# Shaping a minibinder against a GntR family regulator

The target was a GntR family transcriptional regulator from Micrococcales, possibly one domain of it: MRTSTGPAARQAAYEKIRDLVLTDPAVQGTFLTEANLVDVIGLSRTPIREALIMLDAEGFVELIAHRGAYVPPSSGREIRDTLEVRQLIEIEAARKILSNGEVPVEEMRRLLHEQDALTVSEDNIPEFIAIDQMFHAAMVAAARNSVMTDIYMRLRVKHVRFGISATWTSTSRPDEVLVEHARILDALEARSIEDAIAAISAHIANTQALLLRGVDD

The starting design was a 69-residue minibinder: MDYYDEFQKEQLKELEKIYERFGDDEEFRKLFKKVKEKAGKNPLEFFKLYYKILFKFIPKNKKALLLIL

In silico complex, binder last:
Amino acid sequence: MRTSTGPAARQAAYEKIRDLVLTDPAVQGTFLTEANLVDVIGLSRTPIREALIMLDAEGFVELIAHRGAYVPPSSGREIRDTLEVRQLIEIEAARKILSNGEVPVEEMRRLLHEQDALTVSEDNIPEFIAIDQMFHAAMVAAARNSVMTDIYMRLRVKHVRFGISATWTSTSRPDEVLVEHARILDALEARSIEDAIAAISAHIANTQALLLRGVDD
Amino acid sequence: MDYYDEFQKEQLKELEKIYERFGDDEEFRKLFKKVKEKAGKNPLEFFKLYYKILFKFIPKNKKALLLIL
């Protein structure tokens, strides 16, 4: 049969992969190879490869040469739901450490100073993000609830995938984040739960707004 | 207190999935080996290497990773 190649096979592969990407939660935020797709879709590599090029151009996947296709998270709803839970956990961590715990001021201040000392460039974006992650993780872990910390960390790994799928960025965001982190730490040092909630909520709302802009309307 | 152990564990699991797809790339293998060596020992170097892998191999718009802060 000639259905393993040509325009008909390519269109069949395109529709099957698009439907998989849009409807199967198990593939959201994962990498798919041509071999995986041959097994799942039942078409040959050539129409699958051609379909992936089309899907990449349309933003349904992100192709990495010789590596496979990343399936970005499917919706702005997923971004909103994920960041809602992040906010809940970060605020609860702040409540717990201000109620009956200790703010990890030394660690968070050190991280803020190190992050602020960076002039953001392509060479040090990974370091800027690593320090950012450690700043938030130190606060959450200080609440001393290992179940909450485990859930939070799984959430933050998933959160990274929203940035992977974004097609735009903000040149001012690193400077804005530094101001937002300072406000959070200032509130925690002052032991003001009202100010901490406001600072955390504003920080996460700003992150959400930027991520949603990259998705669509 | 080790604030970072659980975070490193989840990120290693994600890198292992990525390794299944990029394991033929020599630079990827080198970076992945280094990140495993830093796990549980040096959190800042671990996270820097983790984000270096993501930055180098994954997004079409590398600066978009700054949107997750």
């Amino acid at each position: 049969m000639r259905t393993s190649t040509g325009p008909a096979a390519r269109q069949a592969a395109y529709e099957k992969i698009r439907d998989l990407v849009l409807t199967d939660p198990a593939v959201q935020g994962t990498f798919l190879t041509e071999a995986n797709l041959v097994d799942v879709i039942g078409l040959s590599r050539t129409p699958i490869r051609e379909a992936l090029i089309m899907l990449d151009a349309e933003g349904f996947v992100e192709l990495i040469a010789h590596r496979g296709a990343y399936v970005p998270p499917s919706s702005g709803r997923e971004i909103r739901d994920t960041l809602e839970v992040r906010q809940l956990i970060e605020i609860e961590a702040a409540r717990k450490i201000l109620s009956n715990g200790e703010v990890p001021v030394e660690e968070m201040r050190r991280l803020l100073h190190e992050q602020d000392a960076l002039t953001v460039s392509e060479d040090n974006i990974p370091e800027f993000i690593a320090i950012d992650q450690m700043f938030h993780a130190a606060m959450v872990a200080a609440a001393r609830n290992s179940v909450m910390t485990d859930i939070y960390m799984r959430l933050r790994v998933k959160h990274v995938r929203f940035g992977i799928s974004a097609t735009w960025t903000s040149t001012s965001r690193p400077d804005e984040v530094l101001v937002e982190h300072a406000r959070i730490l200032d509130a925690l040092e002052a032991r003001s739960i009202e100010d901490a909630i406001a600072a955390i909520s504003a920080h996460i709302a700003n992150t959400q707004a930027l991520l949603l802009r990259g998705v669509d309307d | 207190m080790d604030y970072y152990d659980e975070f490193q564990k989840e990120q290693l699991k994600e890198l292992e999935k990525i390794y299944e797809r990029f394991g033929d790339d020599e630079e990827f293998r080198k970076l992945f080996k280094k990140v495993k060596e830093k796990a549980g020992k040096n959190p800042l170097e671990f996270f820097k290497l983790y984000y270096k892998i993501l930055f180098k191999f994954i997004p079409k718009n590398k600066k978009a990773l700054l949107l997750i802060l």

The site was mostly helical. In the starting model, the binder's N-terminus and helix 1 lay along target residues including E107, A137 and M153. Helix 3 covered the target's stretch from P126 to M134, while helix 4 and the C-terminus reached toward target I125, F128 and V160.

All structures and binding changes here were predicted by a model, not measured. Each trial made one or more substitutions in the baseline, the best binder up to that point.

## The C-terminal tip and the main helices

In trial 1, introducing L69E into the binder decreased its predicted affinity for the target. The terminal leucine had rested against target F128, I129, D132 and V177, whereas the variant could not be placed with confidence. A negative side chain probably sits poorly among those hydrophobic groups and beside an aspartate. Leucine stayed.

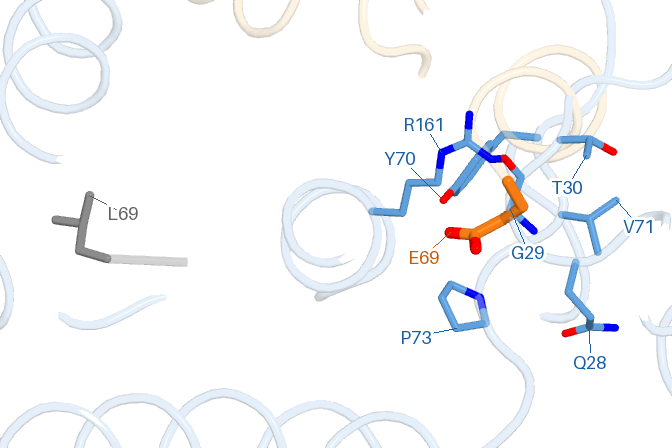
L69E, with the variant laid onto the earlier pose, showing the old side chain in gray, the new one in orange and target residues including Q28, Y70 and R161 in blue. Each close-up shows one of several predicted models, with close polar atoms joined by dashes; the text follows the consensus of the predictions, so the two can differ.

Given E10F in helix 1, the trial 2 variant was expected to surpass the baseline in binding the target. The glutamate had formed a salt bridge with target R154, but also lay near the target's negatively charged D150. Phenylalanine instead lay against target M153, R154 and V157. Hydrophobic contact and relief from repulsion plausibly outweighed the lost salt bridge. E10F was carried forward.

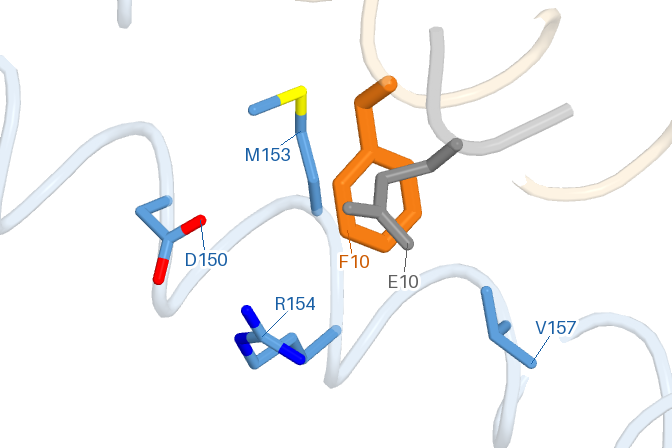
E10F beside target D150, M153, R154 and V157.

In trial 3, the modelled interaction of the F55A variant kept roughly the strength of the baseline. The helix 3 phenylalanine had touched target I125 and P126, while alanine made no lasting contact. The ring apparently contributed little in this setting, but with nothing gained, F55 remained.

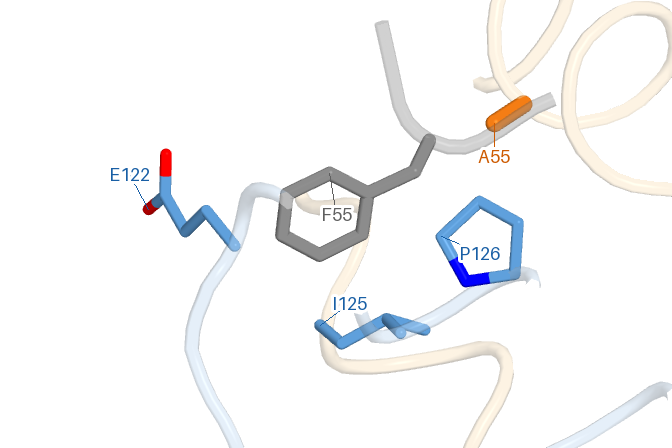
F55A near target E122, I125 and P126.

Trial 4 flagged L69S as making little difference to predicted affinity. Serine gave up the leucine's contacts with target F128, I129 and D132 but still touched V177. Its backbone kept a hydrogen bond to target H203 and added others to R86 and H136. A small, neutral residue may let backbone bonding make up for lost packing. The baseline did not change.

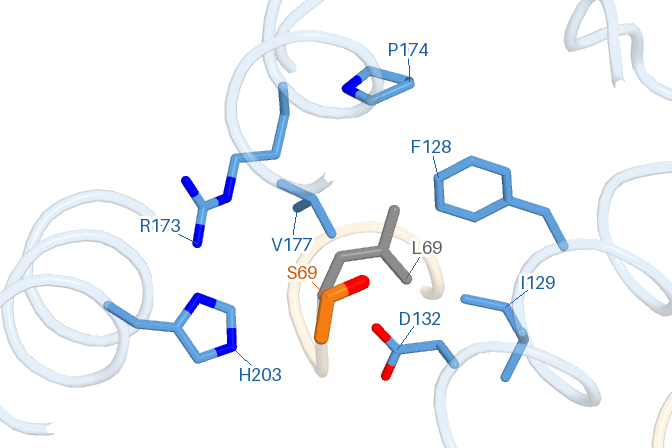
L69S among target F128, I129, D132, V177 and H203.

## The N-terminus and the loop before helix 4

Introducing Y3H near the N-terminus in trial 5 lowered the computed affinity. Tyrosine had spanned target P104, E107, A138 and A141. Histidine kept the alanine contacts and hydrogen-bonded to target E107, but no longer reached P104. The smaller, more polar ring seemed a poorer cover for this largely nonpolar patch, and Y3 stayed.

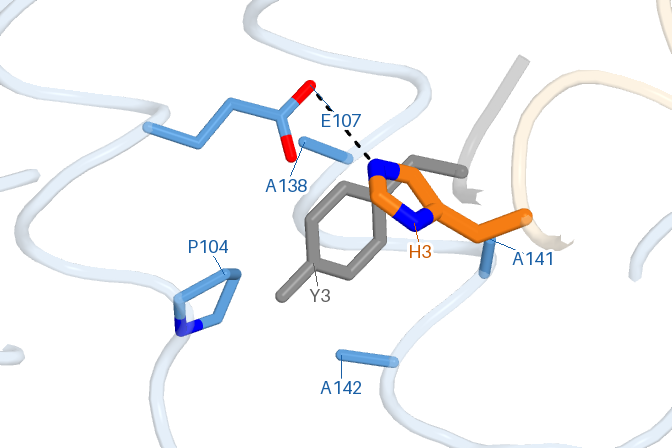
Y3H with target P104, E107, A138 and A141.

With K60N, in the loop before helix 4, the trial 6 variant was expected to bind better than the baseline. Lysine had no stable partner in that baseline, while asparagine settled against target I164. Elsewhere, binder Y51 gained a hydrogen bond to target R156, and binder K62 and L65 met target E122 and I125, although some contact with target T169 was lost. The benefit may have come partly from this wider adjustment. K60N joined the baseline.

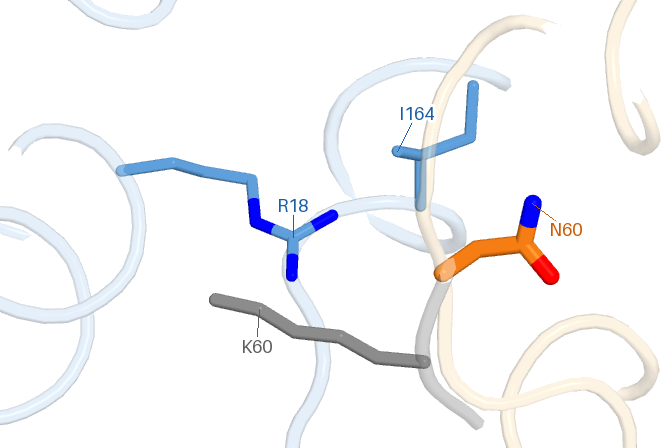
K60N near target R18 and I164, with the old binder laid onto the new pose.

## Helix 4 and its flanks

Trial 7 combined E6Q, L65F, L67Q and L69F, and the modelled interaction lost strength against the baseline. In helix 1, Q6 added contact with target M153. In helix 4, F65 exchanged target I125 for I129 and V160, and Q67 added target T169 and L210. At the tip, F69 lost target F128 and V177. A poor fit for the terminal ring is one possibility, but no substitution was isolated, and all were dropped.

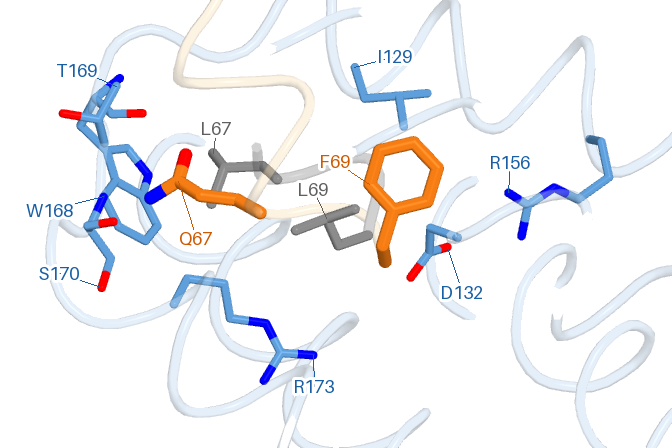
L69F and L67Q with target I129, D132, W168, T169 and R173.

Trial 8 flagged L69K for a large loss of predicted affinity. Lysine held none of the leucine's contacts with target F128, I129, D132 and V177, the backbone hydrogen bond to target T207 disappeared, and the binder shifted. Together with L69E, this suggested that the pocket disfavors a charged side chain of either sign, despite its aspartate. L69 was retained.

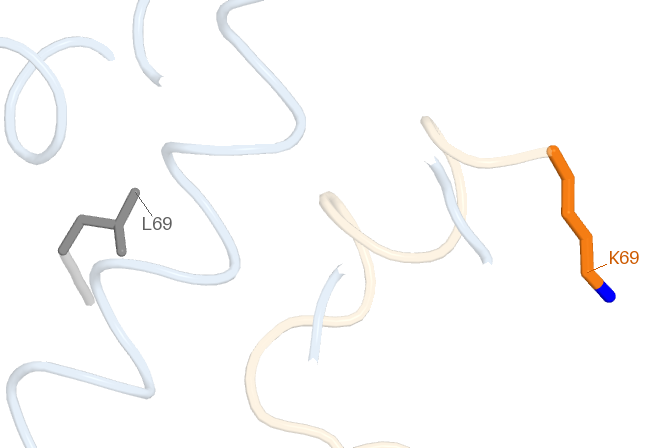
L69K, with the old binder laid onto the new pose and no target residue close enough to draw.

Introducing Y3F, E14F, K48R and L69R in trial 9 sharply decreased predicted affinity. F3 lost target A141, F14 lost the glutamate's faint contact with target V157, and R48 preserved the salt bridge to target E127. R69 left the leucine's pocket and only grazed target V160, and the binder again moved. The resemblance to L69K makes arginine the likeliest cause, though the others may have contributed. None was kept.

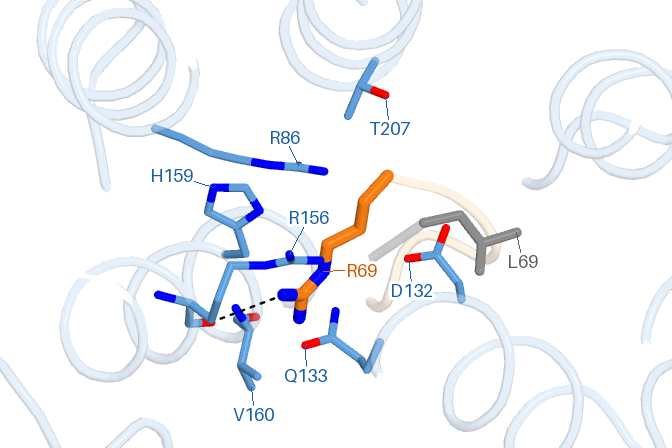
L69R with target residues including D132, R156, H159 and V160.

Given I68L in helix 4, the trial 10 variant was expected to fall short of the baseline in binding. Isoleucine had contacted target I129, V160 and G163, with a backbone hydrogen bond to H159. Leucine leaned on target H159 and V160, and its backbone bonded to R156 instead. Since these side chains are isomers, the position of the branch probably mattered. I68 stayed.

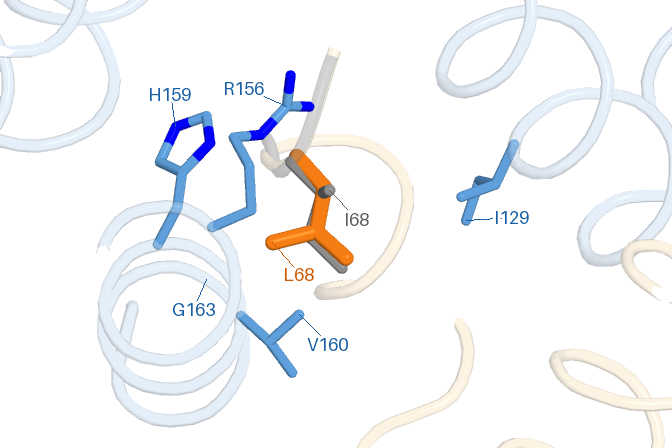
I68L among target I129, R156, H159, V160 and G163.

In trial 11, the K63N variant's computed interaction was weaker than the baseline's. Both lysine and asparagine touched target T169 from helix 4, so the local contacts do not explain the result. Farther away, binder Q11 and Y51 lost hydrogen bonds to target Q133, and binder F47 lost contact with it, hinting at an indirect effect. K63 remained.

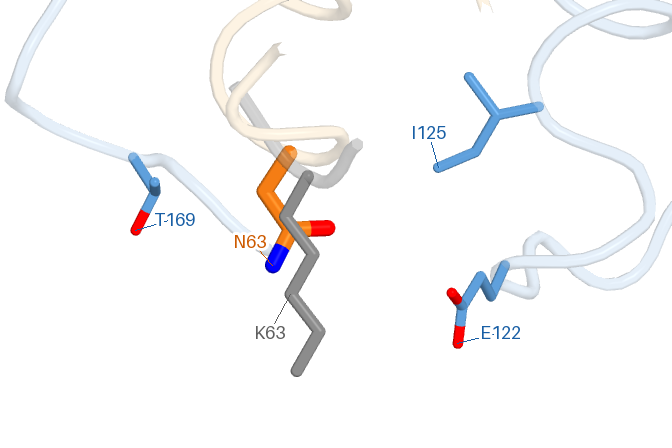
K63N near target E122, I125 and T169.

Trial 12 flagged I58N, in the loop before helix 4, for a drop in predicted affinity. Isoleucine had touched the target's E58, whereas asparagine hydrogen-bonded to target R18 and touched I164. Meanwhile, binder L44, Y51 and K62 lost their respective contacts with target I131, R156 and E122. The new polar contact perhaps came at the expense of fit elsewhere, and it was not adopted.

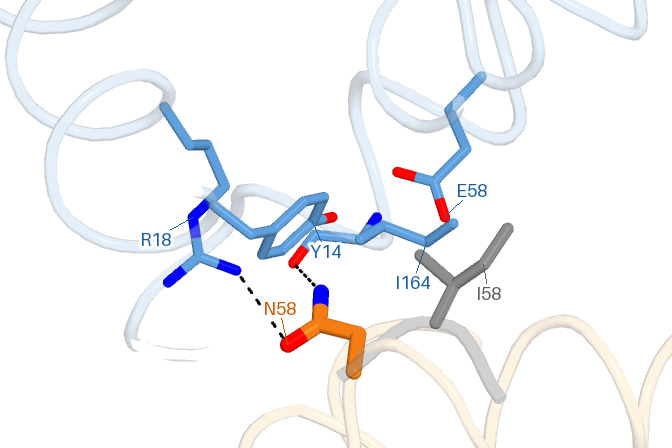
I58N with target Y14, R18, E58 and I164.

## Around the target's I125 and I164

Introducing A39V, K52E, K62P and L66F in trial 13 increased predicted affinity. Loop position 39 stayed off the interface, while E52 in helix 3 rested on target P126, which lysine had only brushed. P62 kept contact with target E122 from the start of helix 4, a place where proline often fits. F66 retained the leucine's contacts with target V120, I125 and P174 and added F128 and R173. Fuller packing by the ring is an appealing explanation, but the credit belongs to the group. All four were carried forward.

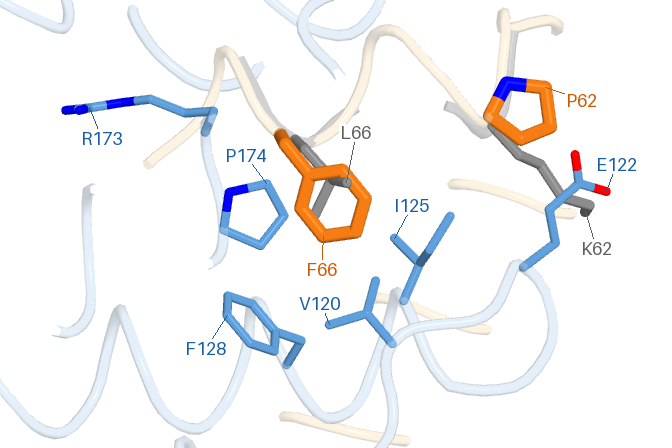
L66F and K62P with target V120, E122, I125, F128, R173 and P174.

With L12M, R21I, P59F and F66L, the trial 14 variant was expected to bind far less well than the baseline. Helix 1 positions 12 and 21 had no lasting target contact before or after. In the loop, P59 had skimmed target I164, while F59 engaged target F31, V160, R161 and I164. The binder shifted, and L66 held none of the phenylalanine's contacts. Leucine had occupied that site in earlier designs, so its displacement probably reflected the combination. The set was discarded.

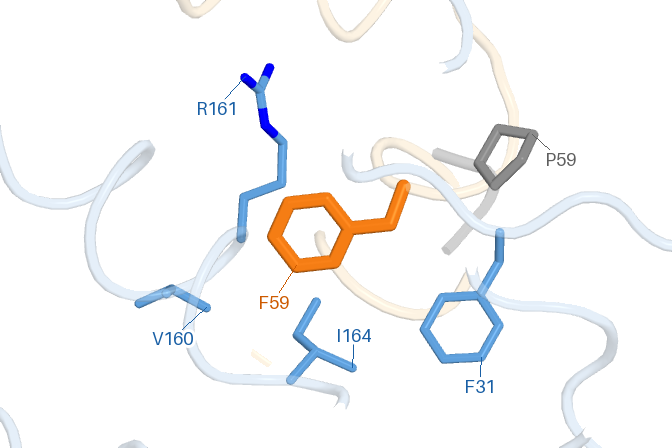
P59F with target F31, V160, R161 and I164, the old binder laid onto the new pose.

Trial 15 combined Q11M, I18M, P59F and N61D, and the modelled interaction kept about the baseline's strength. M11 lost the glutamine's hydrogen bond to target Q133, position 18 stayed clear of the target, and position 61 remained marginal. F59 lay against target V160, G163 and I164. Gains and losses may have cancelled, and P59F was evidently not harmful in every setting. The baseline stood.

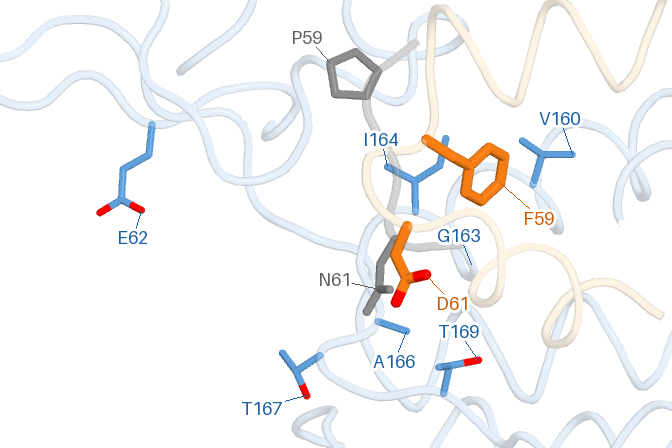
P59F and N61D near target V160, G163, I164 and T169.

Trial 16 flagged the combination of E6L, F47Y, K48M and F66M for a large predicted affinity loss. L6 lost the glutamate's hydrogen bond to target S146 and its contact with T149. In helix 3, Y47 kept the same neighbors, while M48 touched target E127 without the salt bridge. M66 stayed in place, trading target R173 for I129. Removing polar interactions along with an aromatic ring may have added up, though the effects cannot be separated. None was retained.

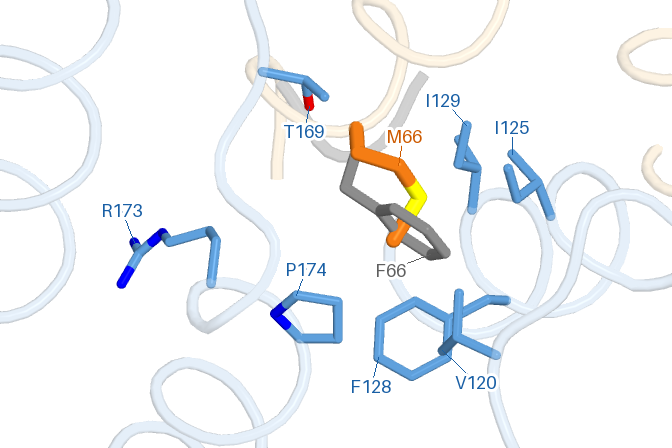
F66M among target V120, I125, F128, I129, R173 and P174.

Introducing R21F, F55G, L67G and L69S in trial 17 greatly decreased predicted affinity, leaving no reliable placement for the binder. R21 had been off the interface, but F55 had contacted target I125, P126, I129 and I164, L67 had met target W168, L210 and L211, and L69 had filled its pocket. Although F55A and L69S were each tolerated earlier, stripping several large side chains together probably removed too much packing. The glycines may also have loosened helices 3 and 4. The baseline was unchanged.

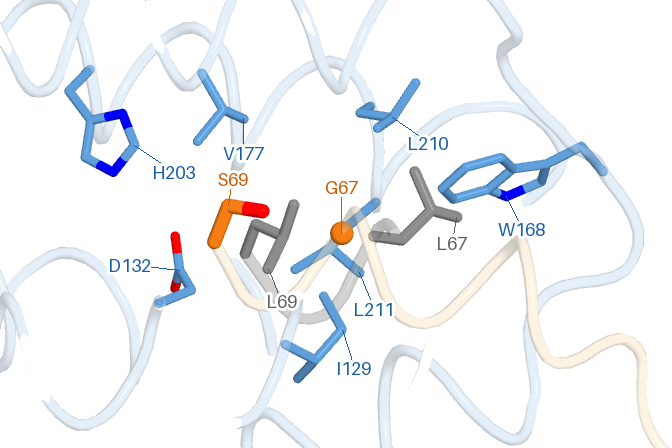
L69S and L67G with target I129, D132, W168, V177, L210 and L211.

Given I58L, the trial 18 variant was expected to bind less well than the baseline. Either loop residue only grazed target I164, which leaves the result unexplained locally. However, nearby binder F55 lost contact with target I125, P126 and I129, so isoleucine may help position the end of helix 3. I58 stayed.

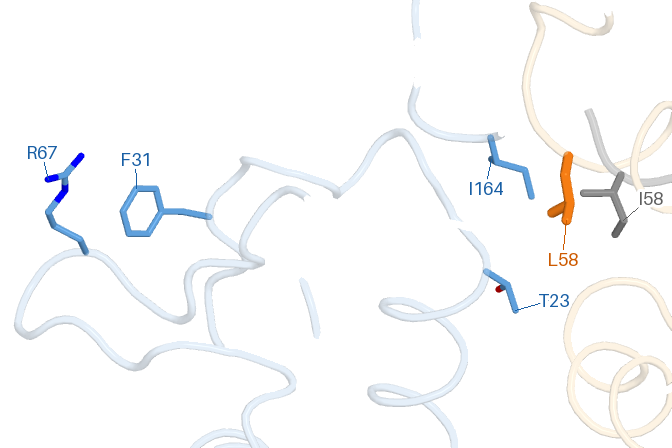
I58L with target T23, F31, R67 and I164.

## The whole interface

The best design came from trial 13 and carried E10F, A39V, K52E, K60N, K62P and L66F. It was predicted to bind far better than the starting design, with a confidently modelled interface.

Its sequence was: MDYYDEFQKFQLKELEKIYERFGDDEEFRKLFKKVKEKVGKNPLEFFKLYYEILFKFIPNNPKALFLIL

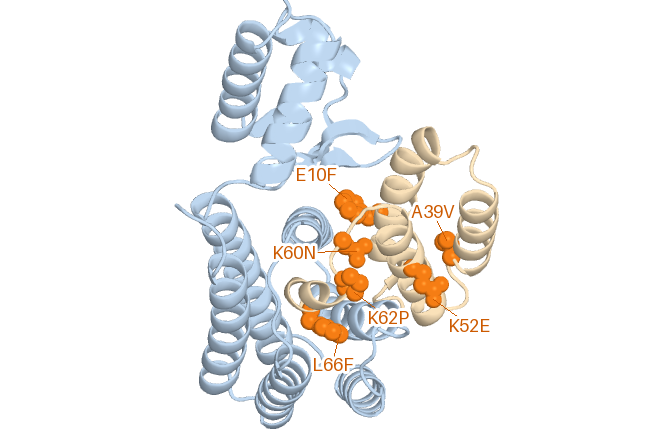
The final complex, with the target in pale blue, the binder in pale orange and side chains that differ from the start as orange spheres.

The predictions favor a broad aromatic and hydrophobic face on the binder. At the N-terminal end, Y3, Y4 and F7 covered the target around P104, A137 and M153. Tyrosine did better than histidine at position 3, and phenylalanine did better than glutamate at position 10, opposite target M153, R154 and V157. In helix 3, F47 and Y51 covered target A130 and Q133. Polar partners also seem worth keeping, notably binder E6 for target S146 and binder K48 for target E127, although these were only changed in groups.

Around helix 4, the predictions favor asparagine over lysine at position 60, lysine over asparagine at 63, and isoleucine over leucine at both 58 and 68. The hydrophobic run from 65 to 69 carried much of this end of the interface, including F66, which arrived in a favorable group and lay against target I125, F128 and P174. Position 69 suited leucine and tolerated serine as a single substitution. The models argue most clearly against a charged side chain at 69, and against replacing several interface hydrophobes with very small residues at once.